We start with a 64-residue minibinder: MTKEERKKLIKEIFKIYGDNPETEEDFEILDKFLKHNRFDPNVSEDQMLEVMKLYMKEEKKLKK

It sits against the bacterial phosphorylated carbohydrates phosphatase TM_1254: MEKSKLVICDLDGTLFDTRRVNYMAYREAIERAGLPVIFDYDIYVEKCWGPTYRGFLPIMGVPENRFEEIHDAKKLYYEENLKYATENTHLFNIIKAMKNEYHTAVVTSGSSNSKDILRYFGRLELFDVIFTIDDVKNGKPDPEGFLKAMEYFKVKPEDTIIFEDSDVGLAAARKTGASICVVDDFK

A model of the two together, with the target as the first chain:
């Protein structure tokens, strides 16, 4: 019998703590762009983890006309800093336990880098599909990504459980009617 | 959730379905689950139990 249930995971803050990876990538991007690095990791976590990049780049000292340059450069340095990520081994063990009975998906607000971190830690094969920000018109808190995963597998919300950690991700998940497990471990 | 609150929740979920964790190690595995994850209020007791049983089985396999 084909699987009739679905588990969906967010990535950043849920499957991985990527705060240090992103910090290091932005630090490198800013430094190489000839801008002074005026923040440390503690400032990054306190003031830059949560807002969109347009919201936090001014805090990092980046002028508005260079936002896209720095954000794009950060993507280049993300991969070389993957060693600084902490995987949520506990959650990966839960997903591994569920995989024989559940379809498995990632729905992330991240970009193509999302597959890179899963591959780096040898976790890519645990997920049947990965939907990134590039796969939706409307990002979280819009439920589109979660609903797309359900439609892909033809699984109803009542047969779906979503693992999420963020306010915006939980807002999206709650609009679907799926069961929700809030992840606390990395914080 | 405090450790005492997690122990109470584990007992209530398993008691409803006629199952009990049999050892202190069983409780510690399930406590670890609840320490890192919180079920939202809308999650059915059947789903909670199913996920926790699957997790406990996998964790015992990894400890061998």
């Amino acid at each position: 019998m084909e699987k009739s249930k679905l588990v969906i995971c967010d990535l950043d803050g849920t499957l991985f703590d990527t705060r240090r990876v992103n910090y290091m990538a932005y630090r490198e991007a800013i430094e190489r762009a000839g801008l002074p690095v005026i923040f440390d990791y503690d400032i990054y976590v306190e003031k830059c983890w949560g807002p969109t990049y347009r919201g936090f780049l001014p805090i990092m000292g980046v002028p508005e006309n260079r936002f896209e340059e720095i954000h794009d450069a950060k993507k280049l340095y993300y991969e070389e800093n993957l060693k600084y990520a902490t995987e949520n081994t506990h959650l990966f063990n839960i997903i591994k336990a569920m995989k024989n009975e559940y379809h498995t998906a990632v729905v992330t607000s991240g970009s193509s880098n999302s597959k890179d971190i899963l591959r780096y830690f040898g976790r890519l094969e645990l997920f049947d599909v990965i939907f990134t920000i590039d796969d939706v018109k409307n990002g979280k808190p819009d439920p589109e990504g979660f609903l797309k995963a359900m439609e892909y597998f033809k699984v109803k919300p009542e047969d779906t459980i979503i693992f999420e950690d963020s306010d915006v991700g939980l807002a999206a998940a709650r609009k679907t009617g799926a069961s929700i497990c809030v992840v606390d471990d990395f914080k | 959730m405090t450790k005492e609150e997690r122990k109470k929740l584990i007992k209530e979920i398993f008691k409803i379905y006629g199952d009990n964790p049999e050892t202190e190690e069983d409780f510690e595995i399930l406590d670890k689950f609840l320490k890192h994850n919180r079920f939202d209020p809308n999650v059915s007791e059947d789903q909670m139990l199913e996920v926790m049983k699957l997790y406990m089985k996998e964790e015992k396999k990894l400890k061998k």

All the structures and binding outcomes here are computed estimates, and none has been measured.

A short binder strand, Asn37 to Phe39, runs alongside the target's strand at Ile180 to Val182, and the binder's Asp40 reaches target Arg174. The binder's second helix sets Phe33 on target Ile94, while its third lies along the target helix running from His90 to Glu101. Each round makes substitutions in the baseline, the best binder so far.

We begin with Asp40→Glu and Leu62→Asn, and the modelled interaction gets stronger. Glu40 keeps the salt bridge to target Arg174 and the backbone hydrogen bond to Ile180, and its longer side chain also reaches Val182. Position 62 only grazes the target either way, so the extra reach is the likelier cause. Both substitutions enter the baseline.

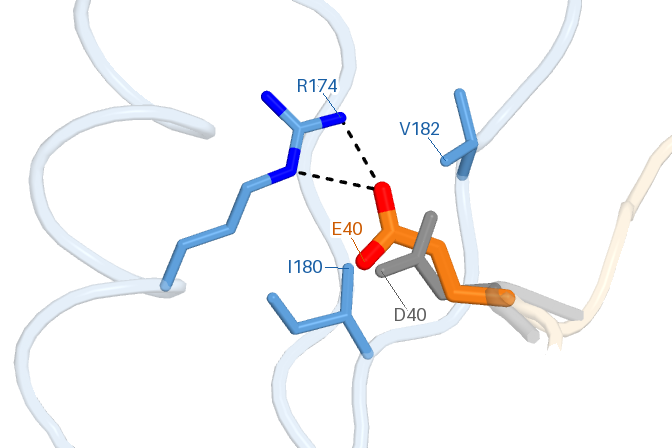
Asp40→Glu, with the old side chain gray, the new one orange, and target Arg174, Ile180 and Val182 blue. In every panel, a dashed line is a polar contact in that particular model; the text counts only contacts that most of the models share.

Next come Phe33→Gln and Asn37→Asp, which are expected to hurt badly. Gln33 still meets target Ile94, and Asp37 still hydrogen-bonds to target His90. However, a polar amide replaces a ring on a hydrophobic surface, and a charge now lies against target Cys181. Either could be costly, and the baseline stays.

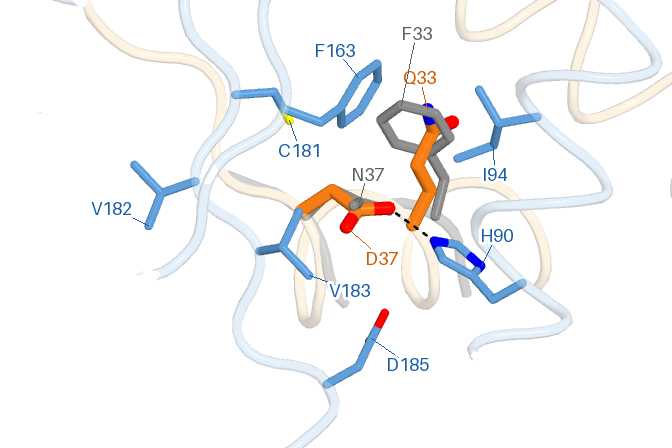
Asn37→Asp and Phe33→Gln near target His90, Ile94 and Cys181.

With Glu40→Val and Glu59→Asn, the modelled interaction gets much weaker. The binder can no longer be placed reliably, so we have no new contacts to read. Valine cannot form Glu40's salt bridge to target Arg174, which makes it the main suspect, as Glu59 only brushes target Asn93.

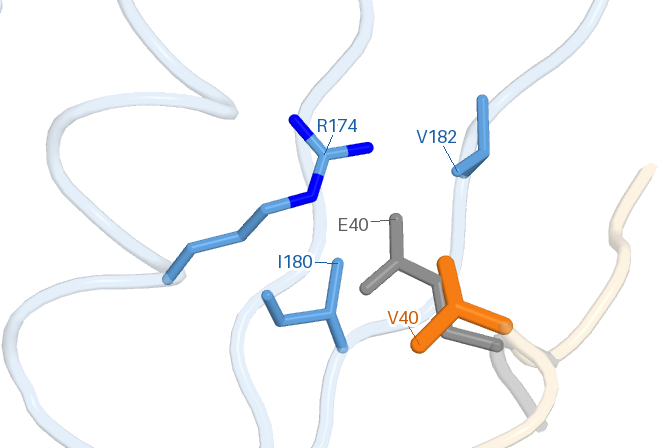
Glu40→Val with target Arg174, Ile180 and Val182.

Arg38→Lys with Leu54→Lys is expected to hurt. Lys54 retains leucine's contacts and adds a salt bridge to target Glu101, but brings a charge beside the nonpolar Ala97 and Met98. Lys38 keeps its backbone bond to target Val182 while losing the packing there. The new bridge apparently cannot offset these costs.

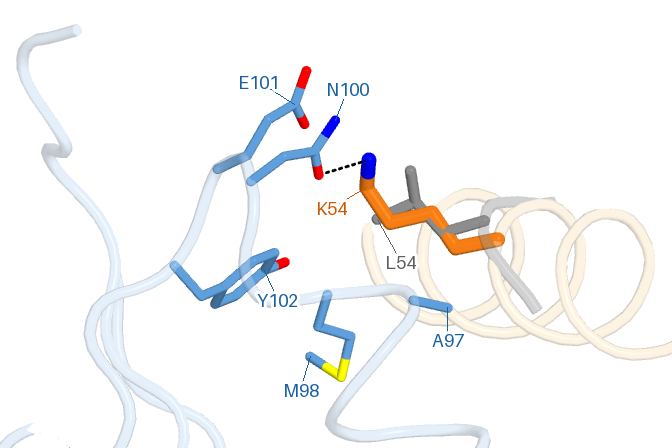
Leu54→Lys beside target Ala97, Met98 and Glu101.

Now take Lys11→Glu and Glu58→Phe: predicted binding strengthens. Position 58 gives up a salt bridge to target Lys96, and the ring instead lies across Asn93, Lys96 and Ala97. Since position 11 has no lasting target contact, broad packing on this helix probably matters more than the charge pair. We keep both.

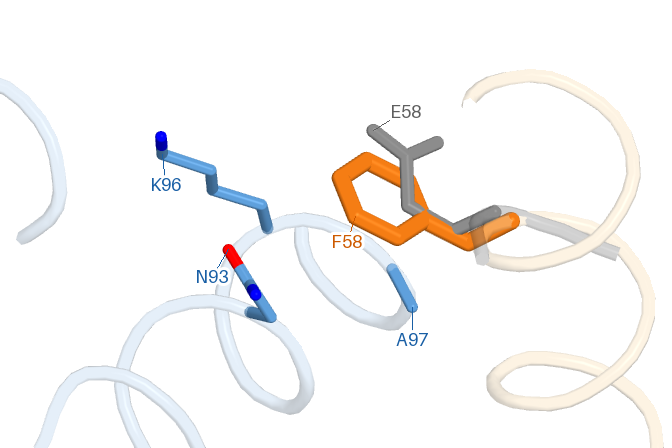
Glu58→Phe against target Asn93, Lys96 and Ala97.

Pairing Phe33→Gln with Tyr55→Arg weakens the modelled interaction sharply. Arg55 loses tyrosine's hydrogen bond and packing with target His90. Both new residues still touch target Ileu94's position in the helix, but flexible polar chains probably cover it less well than aromatic rings do.

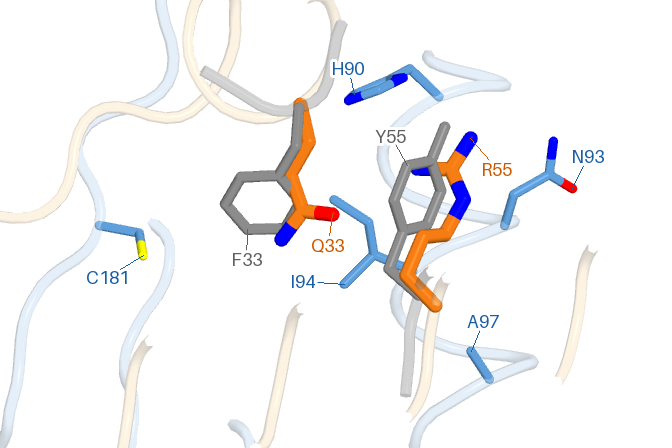
Tyr55→Arg and Phe33→Gln near target His90, Asn93 and Ile94.

The next round combines Phe27→Tyr, Lys32→Tyr, Glu45→Leu and Gln47→Leu, and is expected to help. Where Gln47 only skims the surface, Leu47 settles against target Tyr102 and Asp159, and binder Ser44 gains a backbone hydrogen bond to target Ser179. Tyr32 rests on target His90 as lysine does, while positions 27 and 45 make no steady contact. Leu47 looks the likeliest contributor, and all four carry forward.

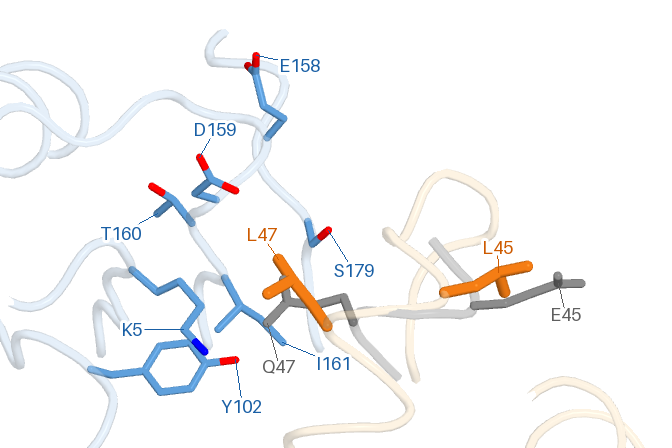
Gln47→Leu and Glu45→Leu with target Tyr102, Asp159 and Ser179.

Under Tyr32→Lys, Asn37→Tyr, Arg38→Lys and Glu50→Asn, the modelled interaction gets weaker. Tyr37 reaches further than asparagine, touching target Leu91, Ile94, Phe163 and Val183. Meanwhile, position 38 loses its salt bridge to target Asp184, and position 50 its bridge to target Lys5. Those losses may outweigh the packing, or the ring may crowd its site.

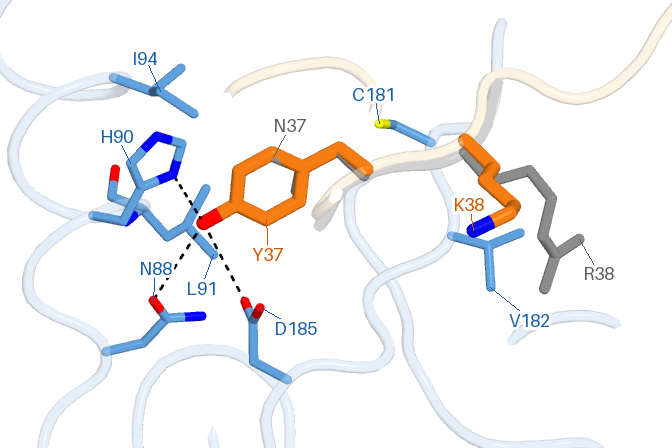
Asn37→Tyr and Arg38→Lys near target His90, Leu91 and Val182.

Phe39→Met and Glu59→Ser leave predicted binding about the same. Met39 loses the ring's packing on target Ile161 and Cys181, and Ser59 drops a hydrogen bond to target Asn93. The binder's Met48 now touches both Ile161 and Cys181, perhaps compensating. Neither substitution is kept.

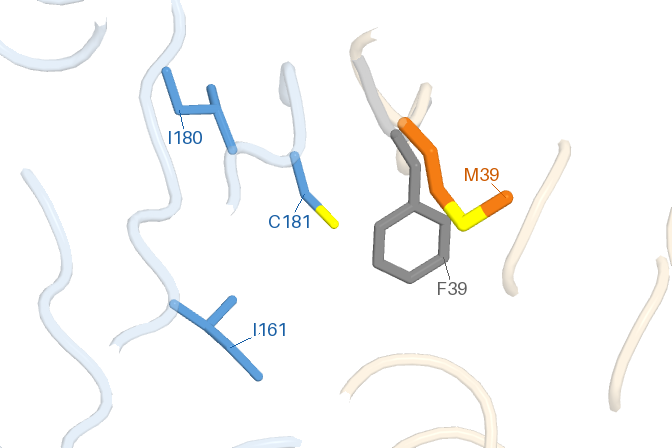
Phe39→Met beside target Ile161, Ile180 and Cys181.

Then come Leu45→Glu, Asp46→Glu, Leu47→Gln and Phe58→Glu, together expected to hurt. Gln47 hydrogen-bonds to target Ser179 and Glu58 pairs with target Lys96, but leucine's packing, the ring's contact with target Asn93 and binder Ser44's backbone bond all go. With positions 45 and 46 off the interface, this suggests that nonpolar packing serves better at 47, 58 or both.

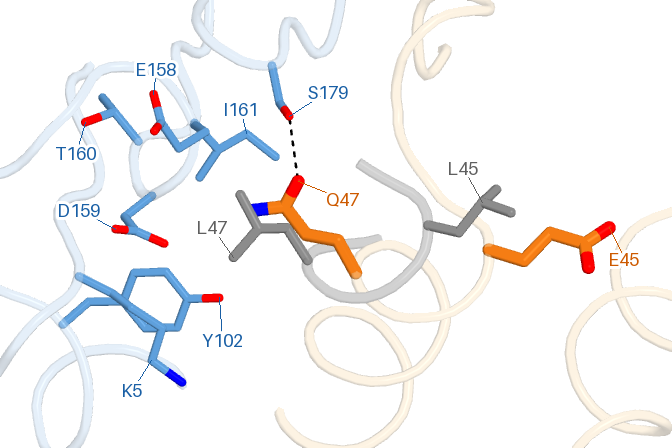
Leu47→Gln and Leu45→Glu with target Tyr102, Asp159 and Ser179.

His36→Asn and Asn42→Val make the modelled interaction far weaker. Asn36 preserves the backbone bond to target Asp184 and adds contact with His90, while position 42 has no steady partner before or after. The contacts don't explain this drop.

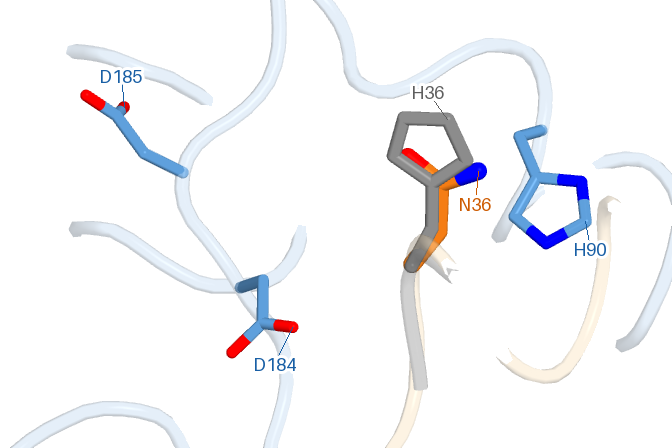
His36→Asn near target His90, Asp184 and Asp185.

Phe33→Tyr together with Asn37→Tyr is expected to hurt a great deal. Tyr33 stays on target Ile94 but leaves His90. Tyr37 again spreads widely, adding hydrogen bonds to target Asn88 and Asp185. Having more contacts does not guarantee a better fit: the bulk at 37 or the hydroxyl at 33 may be hard to accommodate.

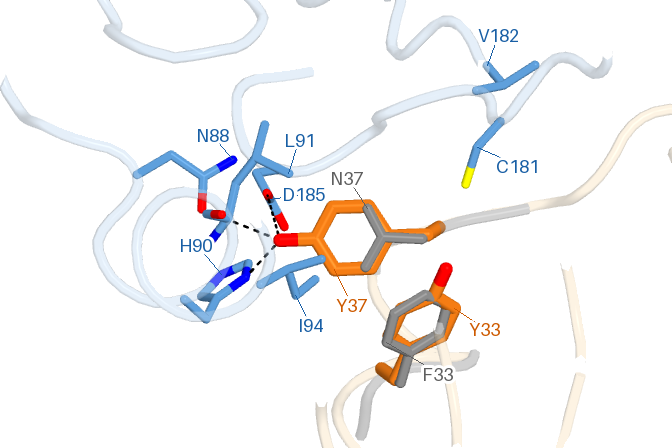
Asn37→Tyr and Phe33→Tyr among target Asn88, His90, Ile94 and Asp185.

With Arg38→Lys and Phe58→Glu, predicted binding weakens. Lys38 holds the salt bridge to target Asp184 this time, yet loses packing on Val182, and binder His36 loses its backbone bond to Asp184. Glu58 touches only Ala97 of the target patch that the ring covers. Reduced packing at either site could be responsible.

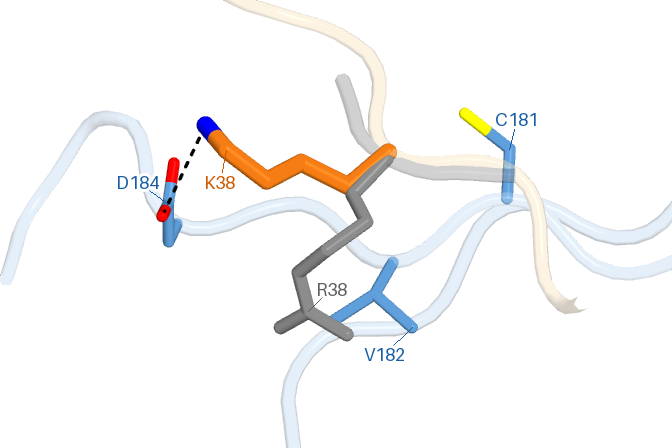
Arg38→Lys beside target Cys181, Val182 and Asp184.

Ile13→Val and Asn20→Lys come next, and the modelled interaction gets stronger. Position 13 lies in the binder's first helix and position 20 in a loop. Neither touches the target steadily, before or after, so the contacts offer no explanation. Both join the baseline.

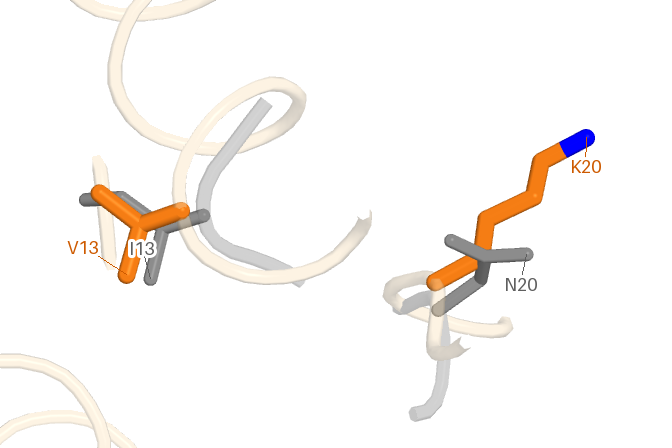
Ile13→Val and Asn20→Lys, with no target residue near enough to draw.

For Arg38→Ile and Phe39→Leu, the prediction is essentially unchanged. Ile38 keeps the backbone bond to target Val182 and lies against Asp184 without a salt bridge, while Leu39 loses the ring's packing on target Ile161 and barely reaches Cys181. Neither the charge at 38 nor the ring at 39 seems indispensable. The baseline stands.

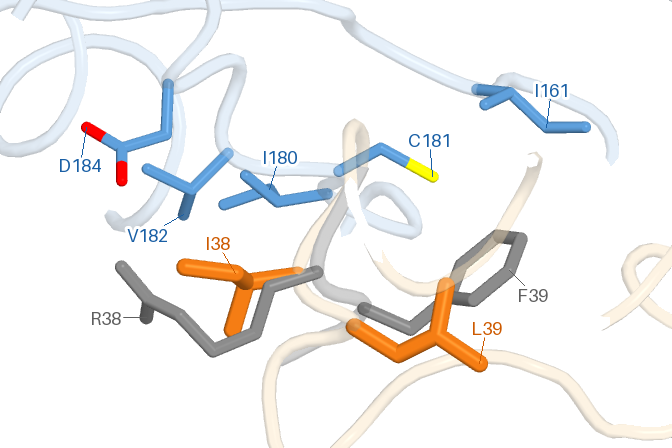
Arg38→Ile and Phe39→Leu near target Ile161, Cys181, Val182 and Asp184.

Tyr32→Lys with Phe39→Gly is expected to hurt. Lys32 still meets target His90, but Gly39 has no side chain to lay on target Ile161 and Cys181, and binder His36 loses its backbone bond to target Asp184. Since methionine and leucine shed similar packing without apparent cost, glycine's flexibility may be loosening the strand, though losing Tyr32 could also matter.

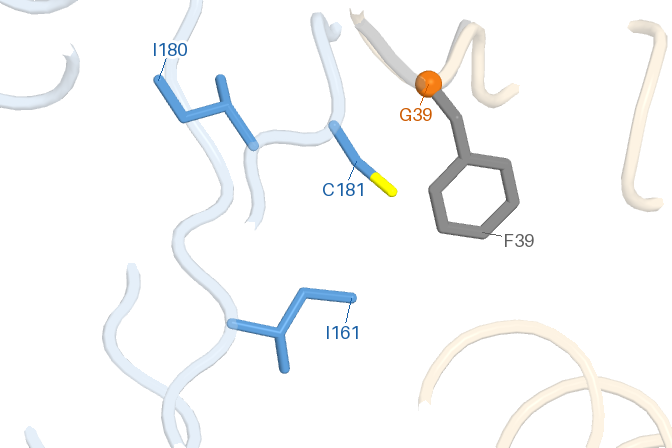
Phe39→Gly beside target Ile161, Ile180 and Cys181.

With Lys35→Arg and Glu40→Gly, the modelled interaction becomes much weaker. Position 35 hardly engages the target in either form. Gly40 keeps the backbone bond to target Ile180 but loses the Arg174 salt bridge and its packing, and binder Phe39, Ser44 and Leu47 lose contacts too. The glutamate plausibly anchors this whole stretch.

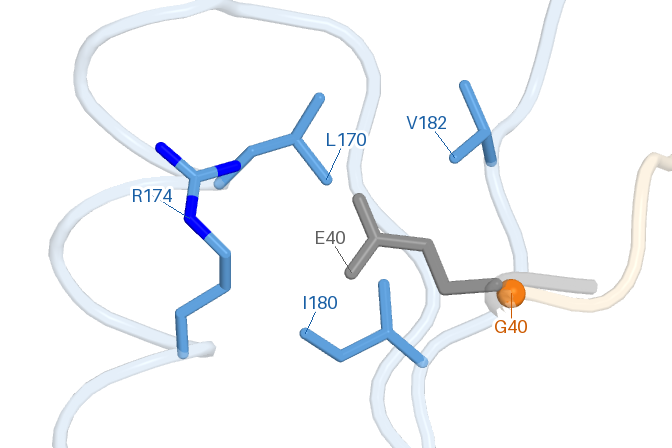
Glu40→Gly with target Arg174, Ile180 and Val182.

The best design overall is the baseline reached with Ile13→Val and Asn20→Lys: MTKEERKKLIEEVFKIYGDKPETEEDYEILDYFLKHNRFEPNVSLDLMLEVMKLYMKFEKKNKK

It also carries Lys11→Glu, Phe27→Tyr, Lys32→Tyr, Asp40→Glu, Glu45→Leu, Gln47→Leu, Glu58→Phe and Leu62→Asn. Its interface is modelled with confidence, and its predicted interaction is far stronger than the starting design's.

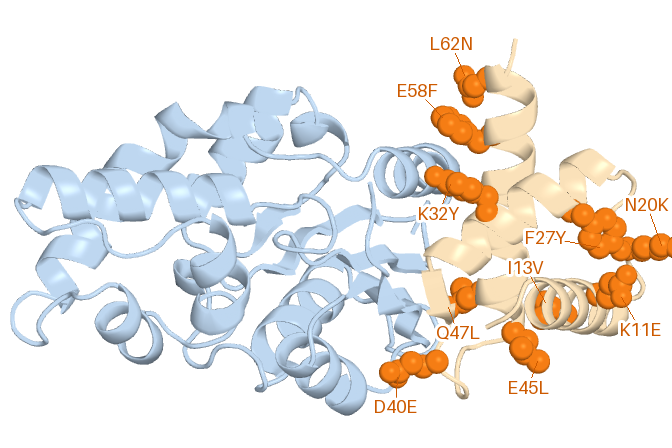
The final complex, with the target pale blue, the binder pale orange and the changed side chains as orange spheres.

So what does this target want? The predictions favor a binder that pairs its backbone with target Ile180, Val182 and Asp184, and an acid at position 40, preferably glutamate, facing target Arg174. Along the target helix they favor aromatic cover from Phe33, Tyr55 and Phe58, with nonpolar Leu54 alongside. Binder Leu47 suits the patch at target Tyr102, next to Glu50's bridge to target Lys5. Around the binder's strand, His36 and the small, neutral Asn37 are best retained, while 38 tolerates isoleucine as well as arginine, and 39 accepts several sizeable hydrophobic residues.

Because the substitutions come in groups, each preference is an inference. With that caution, the predictions argue against glycine at 39 or 40, valine at 40, lysine at 38, aspartate or tyrosine at 37, and added polarity at 33 or 55. They also discourage trading a well-packed nonpolar side chain at 54 or 58 for a surface salt bridge.